# Nanobody swaps against a DUF1493 family protein

The starting design is a 123-residue nanobody (VHH) modeled against a mostly helical face of its target, a DUF1493 family protein from Alteromonadales. Every structure and binding outcome here is computed, and none is measured.

Target sequence: MESTERLNLFLIECGLDKYVKNDSDLDIKLFHDLDFYGDVAESCIELLRDKYGVDTSYFIFEDYFPDEFPGNTQFQKVLVSLIPFLRKKHVDKSRYKPFTFNKIKCAIASGRLT

Starting design: QVQLQESGGGLVQAGSSLRLACAATGSIFSFHTMGWYRQAPGKQRGMVAIITDGGYTYYADSVKGRFTISRDNAKNTVYLQMNSLKPEDTATYYCHATGFDRGNGRPRIASYWGQGTQVTVSS

Folding the sequences together gives this model.
């Protein structure tokens, strides 16, 4: 009951509430299905830790989400930032584990993100 | 630089009303949520009321029916009308807001806190 309200509030704060209308939507993957990654995804994990009291100390962000500038060179970062459509199209999703809304729900309920 | 400034706190007798306001300055972003938290000495900071940019409201059980949150999106201001105040409502009340922040040109979800305003309810 309170856990469901906390999940809904968190989703609103991250701009993700529009994707979750019922329990079957909890299987939706933030990165693989919605292209939610990089700095905005990292800041949502930080909010989960800092406001919702969830322990993220064992969570490895890079296992689930690419950073905002894939390719990791300064030149590639500049190129990708100038061509936003190219940034989206070149992210290889198969390298990353799925991160679902259900994972967030469980983290809020248990107090730990694994 | 975003700053949240609370106003309207004070010392009142039980049964009285107060109206808190919190104005955001230095921001060009719309906030997803604005709200109020409170902390009494020796206790953890707790949610009092939150309002979304869509107008949905959330209240702590202890204040439902007595407190009303509202916002003025054009002024980036949130209000808390506190009626039927009790000594248990005595706390420092903090304004809180979340939204996208483009600080160094990189969008992130950001959280902002005010410095707090004291509400003291005497019996």
């Amino acid at each position: 009951m309170e856990s469901t309200e906390r999940l809904n509030l968190f989703l609103i704060e991250c701009g993700l509430d529009k994707y979750v209308k019922n329990d079957s939507d909890l299987d939706i993957k933030l990165f693989h299905d919605l292209d939610f990654y990089g700095d905005v995804a990292e800041s949502c994990i930080e909010l989960l830790r800092d406001k919702y009291g969830v322990d993220t100390s064992y969570f490895i962000f890079e296992d689930y989400f690419p950073d905002e500038f894939p390719g990791n060179t300064q030149f590639q970062k500049v190129l990708v930032s100038l061509i936003p459509f190219l940034r989206k199209k070149h992210v290889d999703k198969s390298r990353y584990k799925p991160f679902t809304f259900n994972k967030i729900k469980c983290a809020i309920a248990s107090g730990r993100l694994t | 630089q975003v700053q949240l400034q609370e106003s309207g706190g004070g010392l009142v007798q039980a049964g009285s009303s107060l109206r808190l306001a919190c104005a955001a300055t230095g921001s060009i972003f719309s906030f997803h949520t604005m709200g109020w938290y409170r902390q009494a000495p020796g206790k953890q900071r707790g949610m009092v009321a939150i309002i979304t940019d869509g107008g949905y409201t959330y209240y702590a059980d202890s204040v439902k029916g007595r407190f009303t949150i509202s916002r003025d999106n054009a002024k980036n201001t949130v209000y808390l009308q506190m009626n039927s105040l009790k000594p248990e409502d005595t706390a420092t009340y903090y304004c809180h807001a979340t939204g996208f922040d483009r600080g160094n040109g990189r969008p992130r979800i950001a959280s902002y806190w005010g410095q707090g305003t004291q509400v003291t309810v005497s019996s």

Numbering runs sequentially along each chain, without an antibody scheme. In the binder's CDR1, His32 and Thr33 rest against target Glu13. In CDR2, Ile50 meets target Leu9, while Thr52 and Tyr58 meet target Ile12. Framework Tyr37 hydrogen-bonds to target Lys51.

In CDR3, His96 touches target Lys51, Thr98 touches target Glu13, and Arg108 forms a salt bridge with target Glu46. Binder Ile109 sits among target Cys14, Val40 and Cys44, and its backbone hydrogen-bonds to target Ser43.

## Mutant 1: Thr98Lys

Computed for Thr98Lys: much weaker binding to the target. The threonine lies against target Glu13, whereas the mutant has no reliable placement. Lysine could in principle pair with that glutamate, so a nearby opposite charge is apparently not enough to accommodate it.

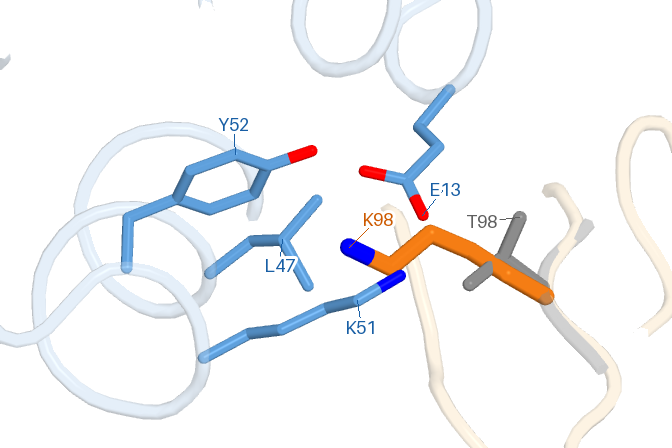
Thr98Lys laid onto the earlier pose, with the old side chain gray, the new one orange, and target Glu13, Leu47, Lys51 and Tyr52 blue. Throughout, dashed lines are the polar contacts of just the one model drawn; a bond that most other predictions lack is treated as absent in the text.

## Mutant 2: Thr98Asp, Phe100Lys, Pro107Trp

With the starting design as the baseline, Thr98Asp, Phe100Lys and Pro107Trp together lower predicted affinity. Beforehand, binder Phe100 and Pro107 graze target Val40; afterward, the pose is uncertain. Aspartate beside target Glu13 may be repelled, but the three effects cannot be separated.

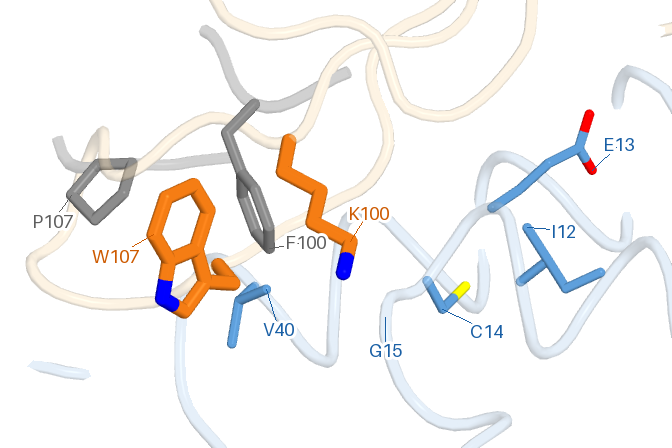
Pro107Trp and Phe100Lys overlaid on the earlier pose, with target Glu13, Cys14 and Val40.

## Mutant 3: Thr98Asn

What Thr98Asn produces in the model is weaker binding. No dependable pose shows what replaces the contact with target Glu13. Asparagine is neutral and similar in size, which suggests that threonine's nonpolar methyl group or its shape matters.

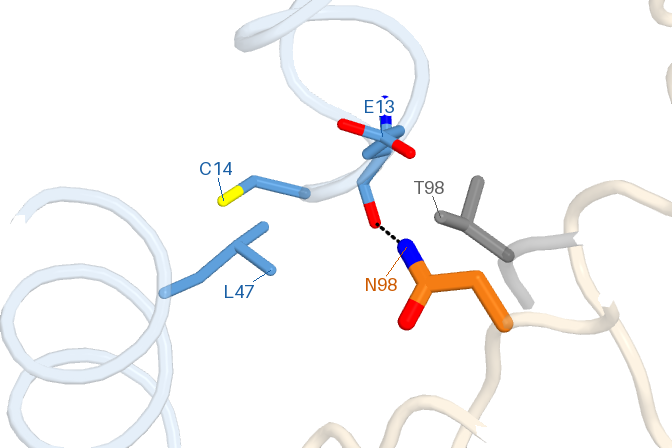
Thr98Asn beside target Glu13, Cys14 and Leu47.

## Mutant 4: Ile109Ser

In silico, Ile109Ser should lower affinity for the target. Isoleucine covers the hydrophobic patch of target Cys14, Val40 and Cys44, and the mutant cannot be placed with confidence. A small, polar serine probably leaves that patch poorly filled.

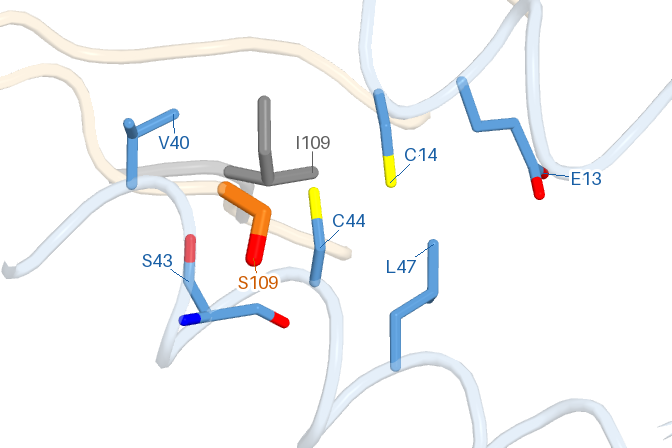
Ile109Ser overlaid on the earlier pose, with target Cys14, Val40, Ser43 and Cys44.

## Mutant 5: His32Asn

With His32Asn, predicted target binding is enhanced. Histidine only leans on target Glu13; asparagine keeps that contact and adds a hydrogen bond to the same residue's backbone. Its compact amide seems well suited to reaching the main chain. This becomes the best design so far.

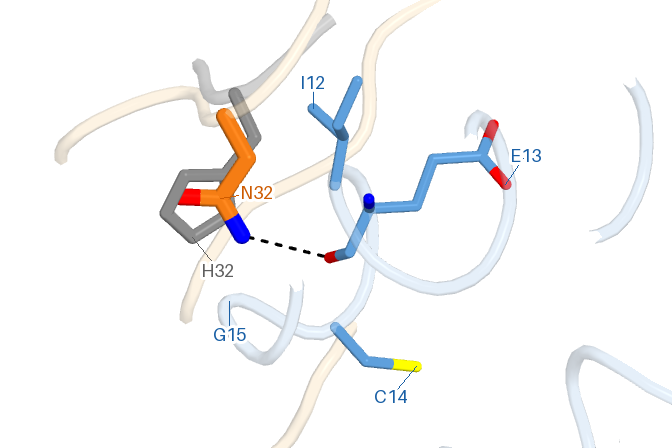
His32Asn beside target Ile12, Glu13, Cys14 and Gly15.

## Mutant 6: Tyr58Lys

The modeled complex suggests that Tyr58Lys loosens binding relative to the best design so far. This CDR2 position trades contact with target Ile12 for a salt bridge to target Glu5. Elsewhere, binder Trp113 reaches target Lys51 and binder Ile109 loses target Cys44. The ion pair may not repay the lost nonpolar packing, and Tyr58 stays.

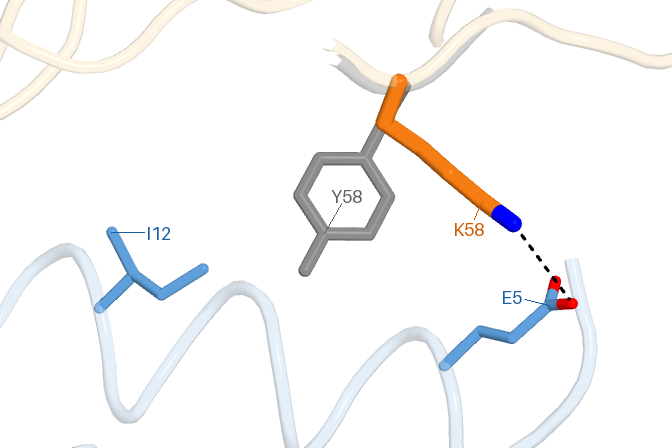
Tyr58Lys with target Glu5 and Ile12.

## Mutant 7: Asn32Ser, Thr98Asp, Asn104Asp

Computed for Asn32Ser, Thr98Asp and Asn104Asp together: much weaker binding. Binder Asn32 and Thr98 both engage target Glu13, while Asn104 has no lasting contact. The mutant yields no trustworthy pose. Losing the amide or placing an acid beside that glutamate could each contribute.

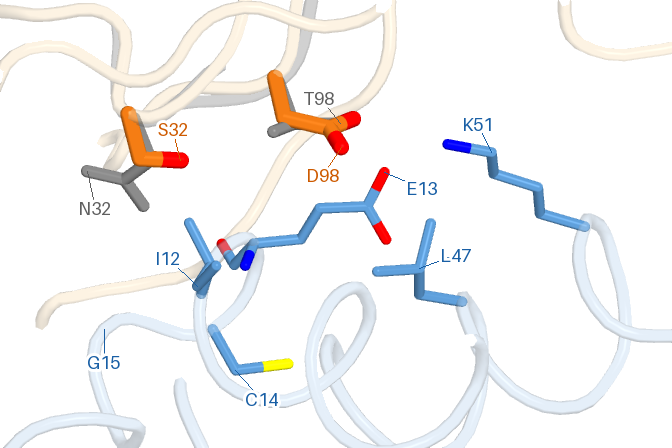
Asn32Ser and Thr98Asp overlaid on the earlier pose, with target Glu13, Cys14, Leu47 and Lys51.

## Mutant 8: Ile109Arg

Against the best design so far, Ile109Arg sharply lowers predicted affinity. Isoleucine's fit around target Cys14 and Val40 gives way to an uncertain pose. Arginine probably brings too much length and charge to this nonpolar patch.

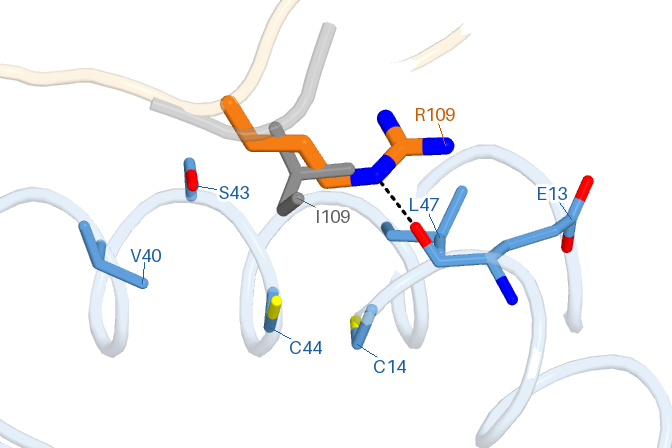
Ile109Arg among target Cys14, Val40, Cys44 and Leu47.

## Mutant 9: Asn104Asp

What Asn104Asp produces alone is essentially unaltered predicted binding. Neither side chain at this CDR3 position holds a contact with the target, which points toward the other two swaps as the trouble in mutant 7. The swap is not kept.

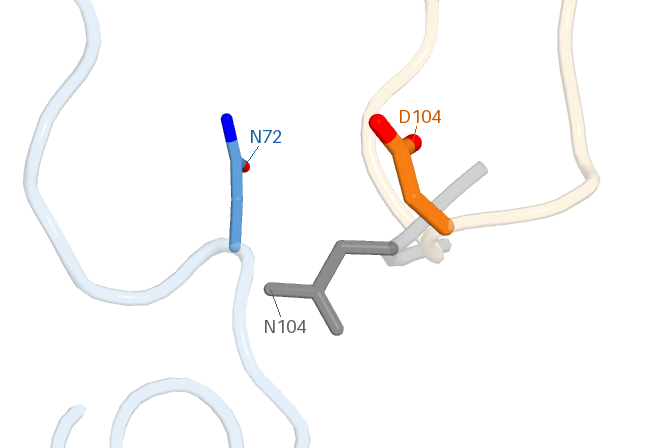
Asn104Asp with target Asn72.

## Mutant 10: Thr52Ala

In silico, Thr52Ala should greatly lower affinity. The CDR2 threonine rests on target Ile12, and with alanine the model finds no convincing placement. Both a methyl and a hydroxyl disappear, so the cost could lie in packing, polarity or loop shape.

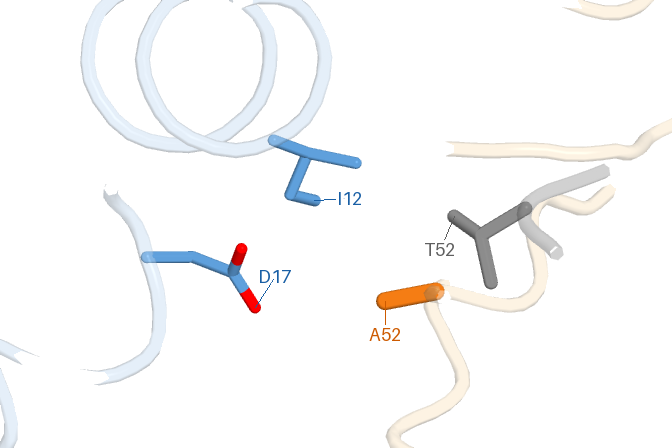
Thr52Ala near target Ile12 and Asp17.

## Mutant 11: Thr33Ser, Thr52Ser, Ile109Leu

With Thr33Ser, Thr52Ser and Ile109Leu, predicted binding is enhanced. Binder position 33 shifts from target Glu13 to Ile12. Binder Ser52 still touches target Ile12 and adds a hydrogen bond to target Asp17. Binder Leu109 gives up target Val40 but adds packing against Ser43 and Leu47.

Elsewhere, binder Asn32 gains target Cys14 and Gly15, and binder Tyr58 hydrogen-bonds to target Glu5. Binder Ile50 and Arg108 lose packing against target Leu9 and Asp39, respectively. No single swap can take the credit, and all three join His32Asn in the best design so far.

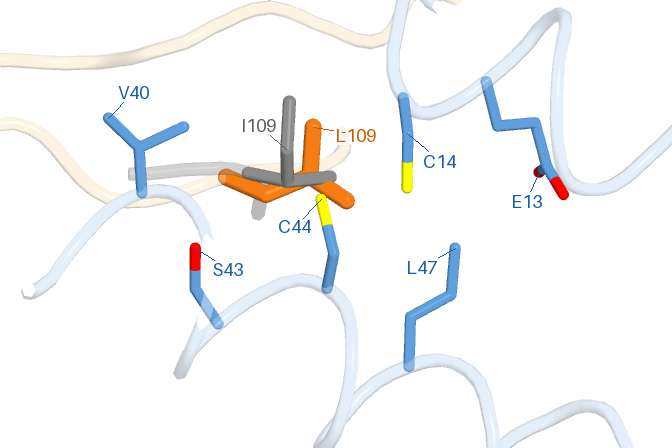
Ile109Leu among target Cys14, Val40, Ser43, Cys44 and Leu47.

## Mutant 12: Leu109Met

The modeled complex suggests that Leu109Met greatly loosens binding. Methionine keeps target Cys14 and the backbone hydrogen bond, and reaches target Glu13, but stops packing against Ser43, Cys44 and Leu47. Binder Tyr37 and Thr98 also lose hydrogen bonds. Hydrophobicity alone seems insufficient here, and a branched shape may be needed.

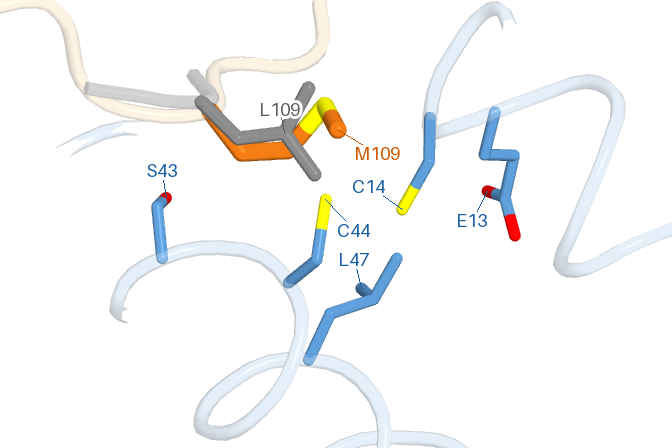
Leu109Met with target Glu13, Cys14, Ser43, Cys44 and Leu47.

## Mutant 13: Phe29Thr

Computed for Phe29Thr: about the same binding. This CDR1 position makes no persistent target contact with either side chain. Binder Asp53 comes near the like-charged target Asp17 without an evident net cost. Phe29 stays.

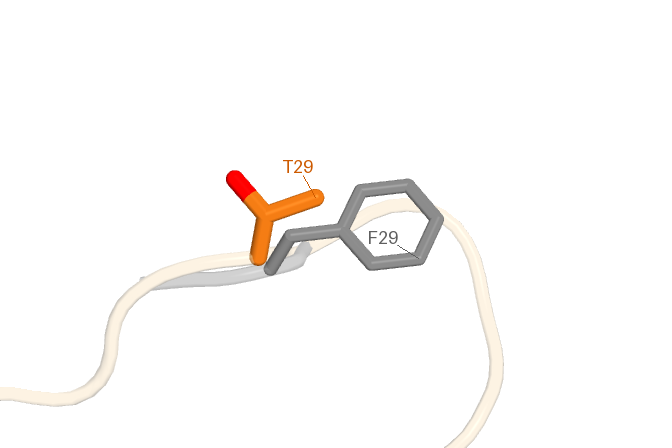
Phe29Thr, with no target residue close enough to draw.

## Mutant 14: Ser33Ala, Ile50Pro, Leu109Arg

With the best design so far as the baseline, Ser33Ala, Ile50Pro and Leu109Arg sharply lower predicted affinity. Binder Ser33 and Ile50 originally lie by target Ile12, and Leu109 by target Cys14 and Leu47; the mutant's placement is unresolved. Arginine is a likely contributor given mutant 8, though proline may also disturb the CDR2 strand.

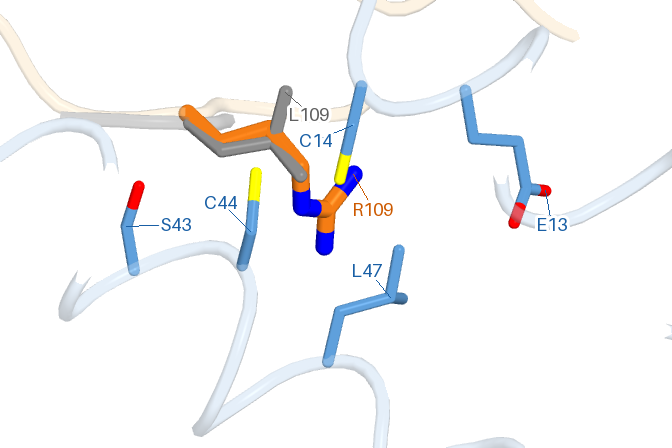
Leu109Arg with target Cys14, Ser43, Cys44 and Leu47.

## Mutant 15: Thr98Tyr

What Thr98Tyr produces in the model is roughly unaltered binding. Tyrosine loses the hydrogen bond to the backbone of target Glu13, but still touches that residue and reaches target Leu47. Binder Ser33 loses target Ile12. The new packing may offset these losses, suggesting that polarity, more than size, hurt the earlier swaps here. Thr98 stays.

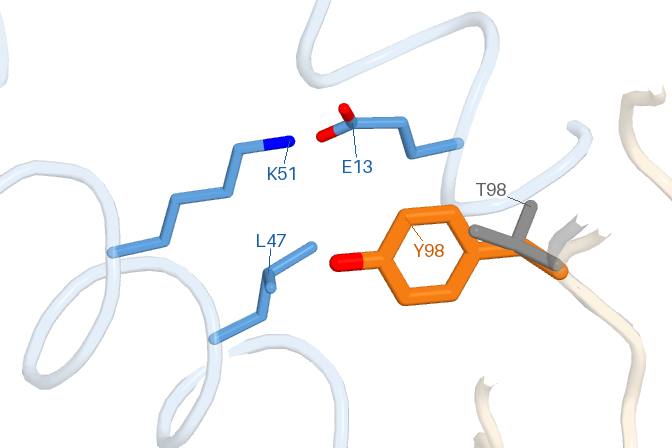
Thr98Tyr beside target Glu13, Leu47 and Lys51.

## Mutant 16: Ser52Thr, Phe100Tyr, Arg108Asn

In silico, Ser52Thr, Phe100Tyr and Arg108Asn together should lower affinity. Binder position 52 loses its hydrogen bond to target Asp17, and position 108 loses salt bridges to target Glu42 and Glu46. Binder Tyr100 gains a hydrogen bond to the backbone of target Cys14 but leaves target Phe36. Binder Tyr58 also switches its hydrogen bond from target Glu5 to Asp17. Lost charge pairing is a plausible cause, though it is not isolated.

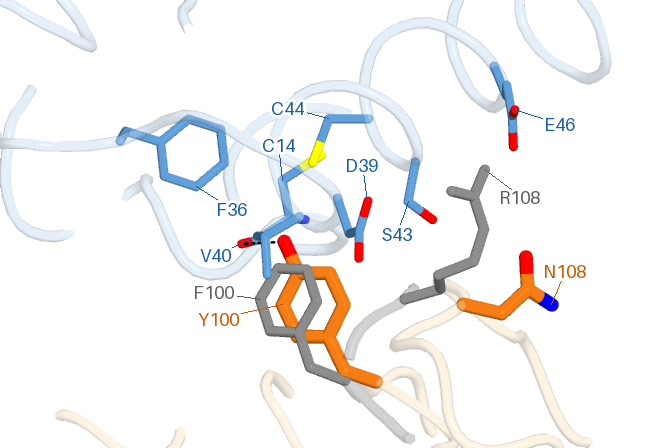
Phe100Tyr and Arg108Asn with target Cys14, Phe36, Val40, Ser43 and Glu46.

## Mutant 17: Phe100Leu

With Phe100Leu, predicted binding is diminished. The ring spans target Cys14, Phe36, Val40 and Cys44, whereas leucine reaches only Val40. Binder Asn32 and Thr98 gain contacts with target Glu13, but binder Ser52 loses its bond to target Asp17. Leucine appears too small to cover this patch.

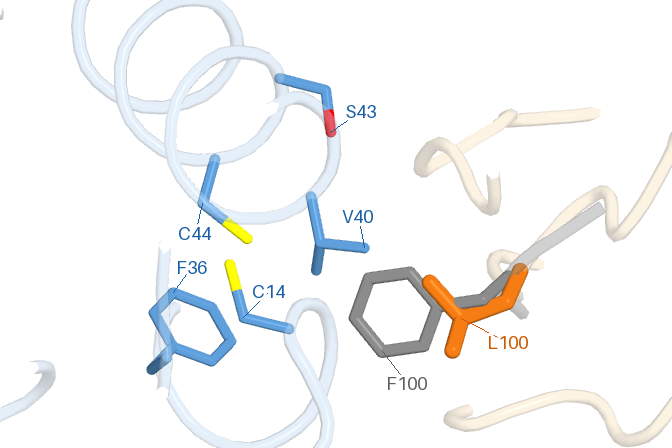
Phe100Leu among target Cys14, Phe36, Val40 and Cys44.

## Mutant 18: Tyr58Ile

The modeled complex suggests that Tyr58Ile tightens binding. Tyrosine hydrogen-bonds to target Glu5 and touches Leu9; isoleucine instead settles against target Asn8, Leu9 and Ile12. Binder Ile50 also regains its packing against target Leu9. Taken with the lysine result, this suggests that the helix face rewards close nonpolar fit over polar links to Glu5. The swap is carried forward.

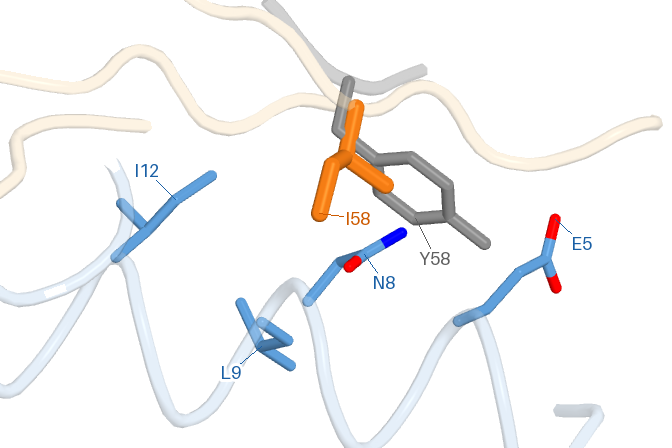
Tyr58Ile with target Glu5, Asn8, Leu9 and Ile12.

## Mutant 19: Pro107Ile

Computed for Pro107Ile: weaker binding. Isoleucine keeps the contact with target Val40 and adds a hydrogen bond from its backbone to target Asp39. However, binder Asn32 loses target Cys14, binder Ser33 loses target Ile12, and binder Thr98 loses its bond to the backbone of target Glu13. Proline's rigidity may help seat the wider interface, and it stays.

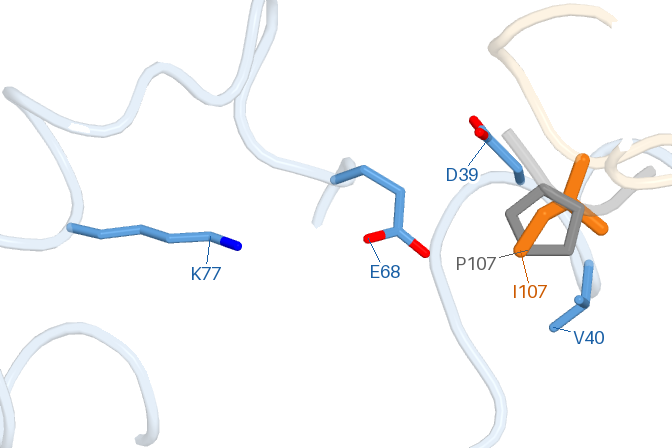
Pro107Ile with target Asp39, Val40, Glu68 and Lys77.

## The final design

The best design overall is mutant 18, which carries His32Asn, Thr33Ser, Thr52Ser, Tyr58Ile and Ile109Leu. It is predicted to bind far better than the starting design, and its interface is modeled with confidence.

Final design: QVQLQESGGGLVQAGSSLRLACAATGSIFSFNSMGWYRQAPGKQRGMVAIISDGGYTIYADSVKGRFTISRDNAKNTVYLQMNSLKPEDTATYYCHATGFDRGNGRPRLASYWGQGTQVTVSS

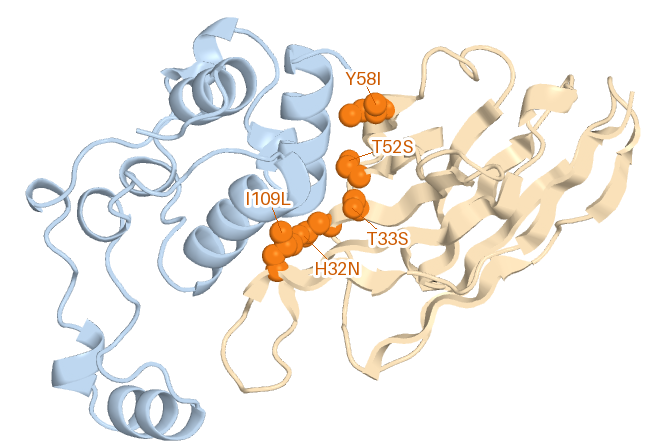
The whole final complex, with the target pale blue, the binder pale orange, and side chains that differ from the start as orange spheres.

## What this target wants from a binder

The predictions favor well-fitted nonpolar side chains on two patches. Around target Cys14, Phe36, Val40, Cys44 and Leu47, they favor phenylalanine at binder position 100 and a branched leucine or isoleucine at 109. Along target Asn8, Leu9 and Ile12, they favor isoleucine at binder position 58.

Nearby, the models prefer compact hydrogen-bonding groups. Binder Asn32 and Thr98 engage the backbone of target Glu13, although tyrosine does about as well at 98. Binder position 52 appears to need a hydroxyl-bearing side chain, with serine reaching target Asp17. The gain from binder Ser33, Ser52 and Leu109 is seen only as a set. Proline is favored at binder position 107, and probably arginine at 108, facing target Asp39, Glu42 and Glu46.

On the binder, the predictions argue against serine, arginine or methionine at 109, lysine or asparagine at 98, lysine at 58, alanine at 52 and leucine at 100. The swaps at 29 and 104, which lack steady contacts, change little. A new salt bridge or hydrogen bond does not ensure better predicted binding when packing is lost along the way.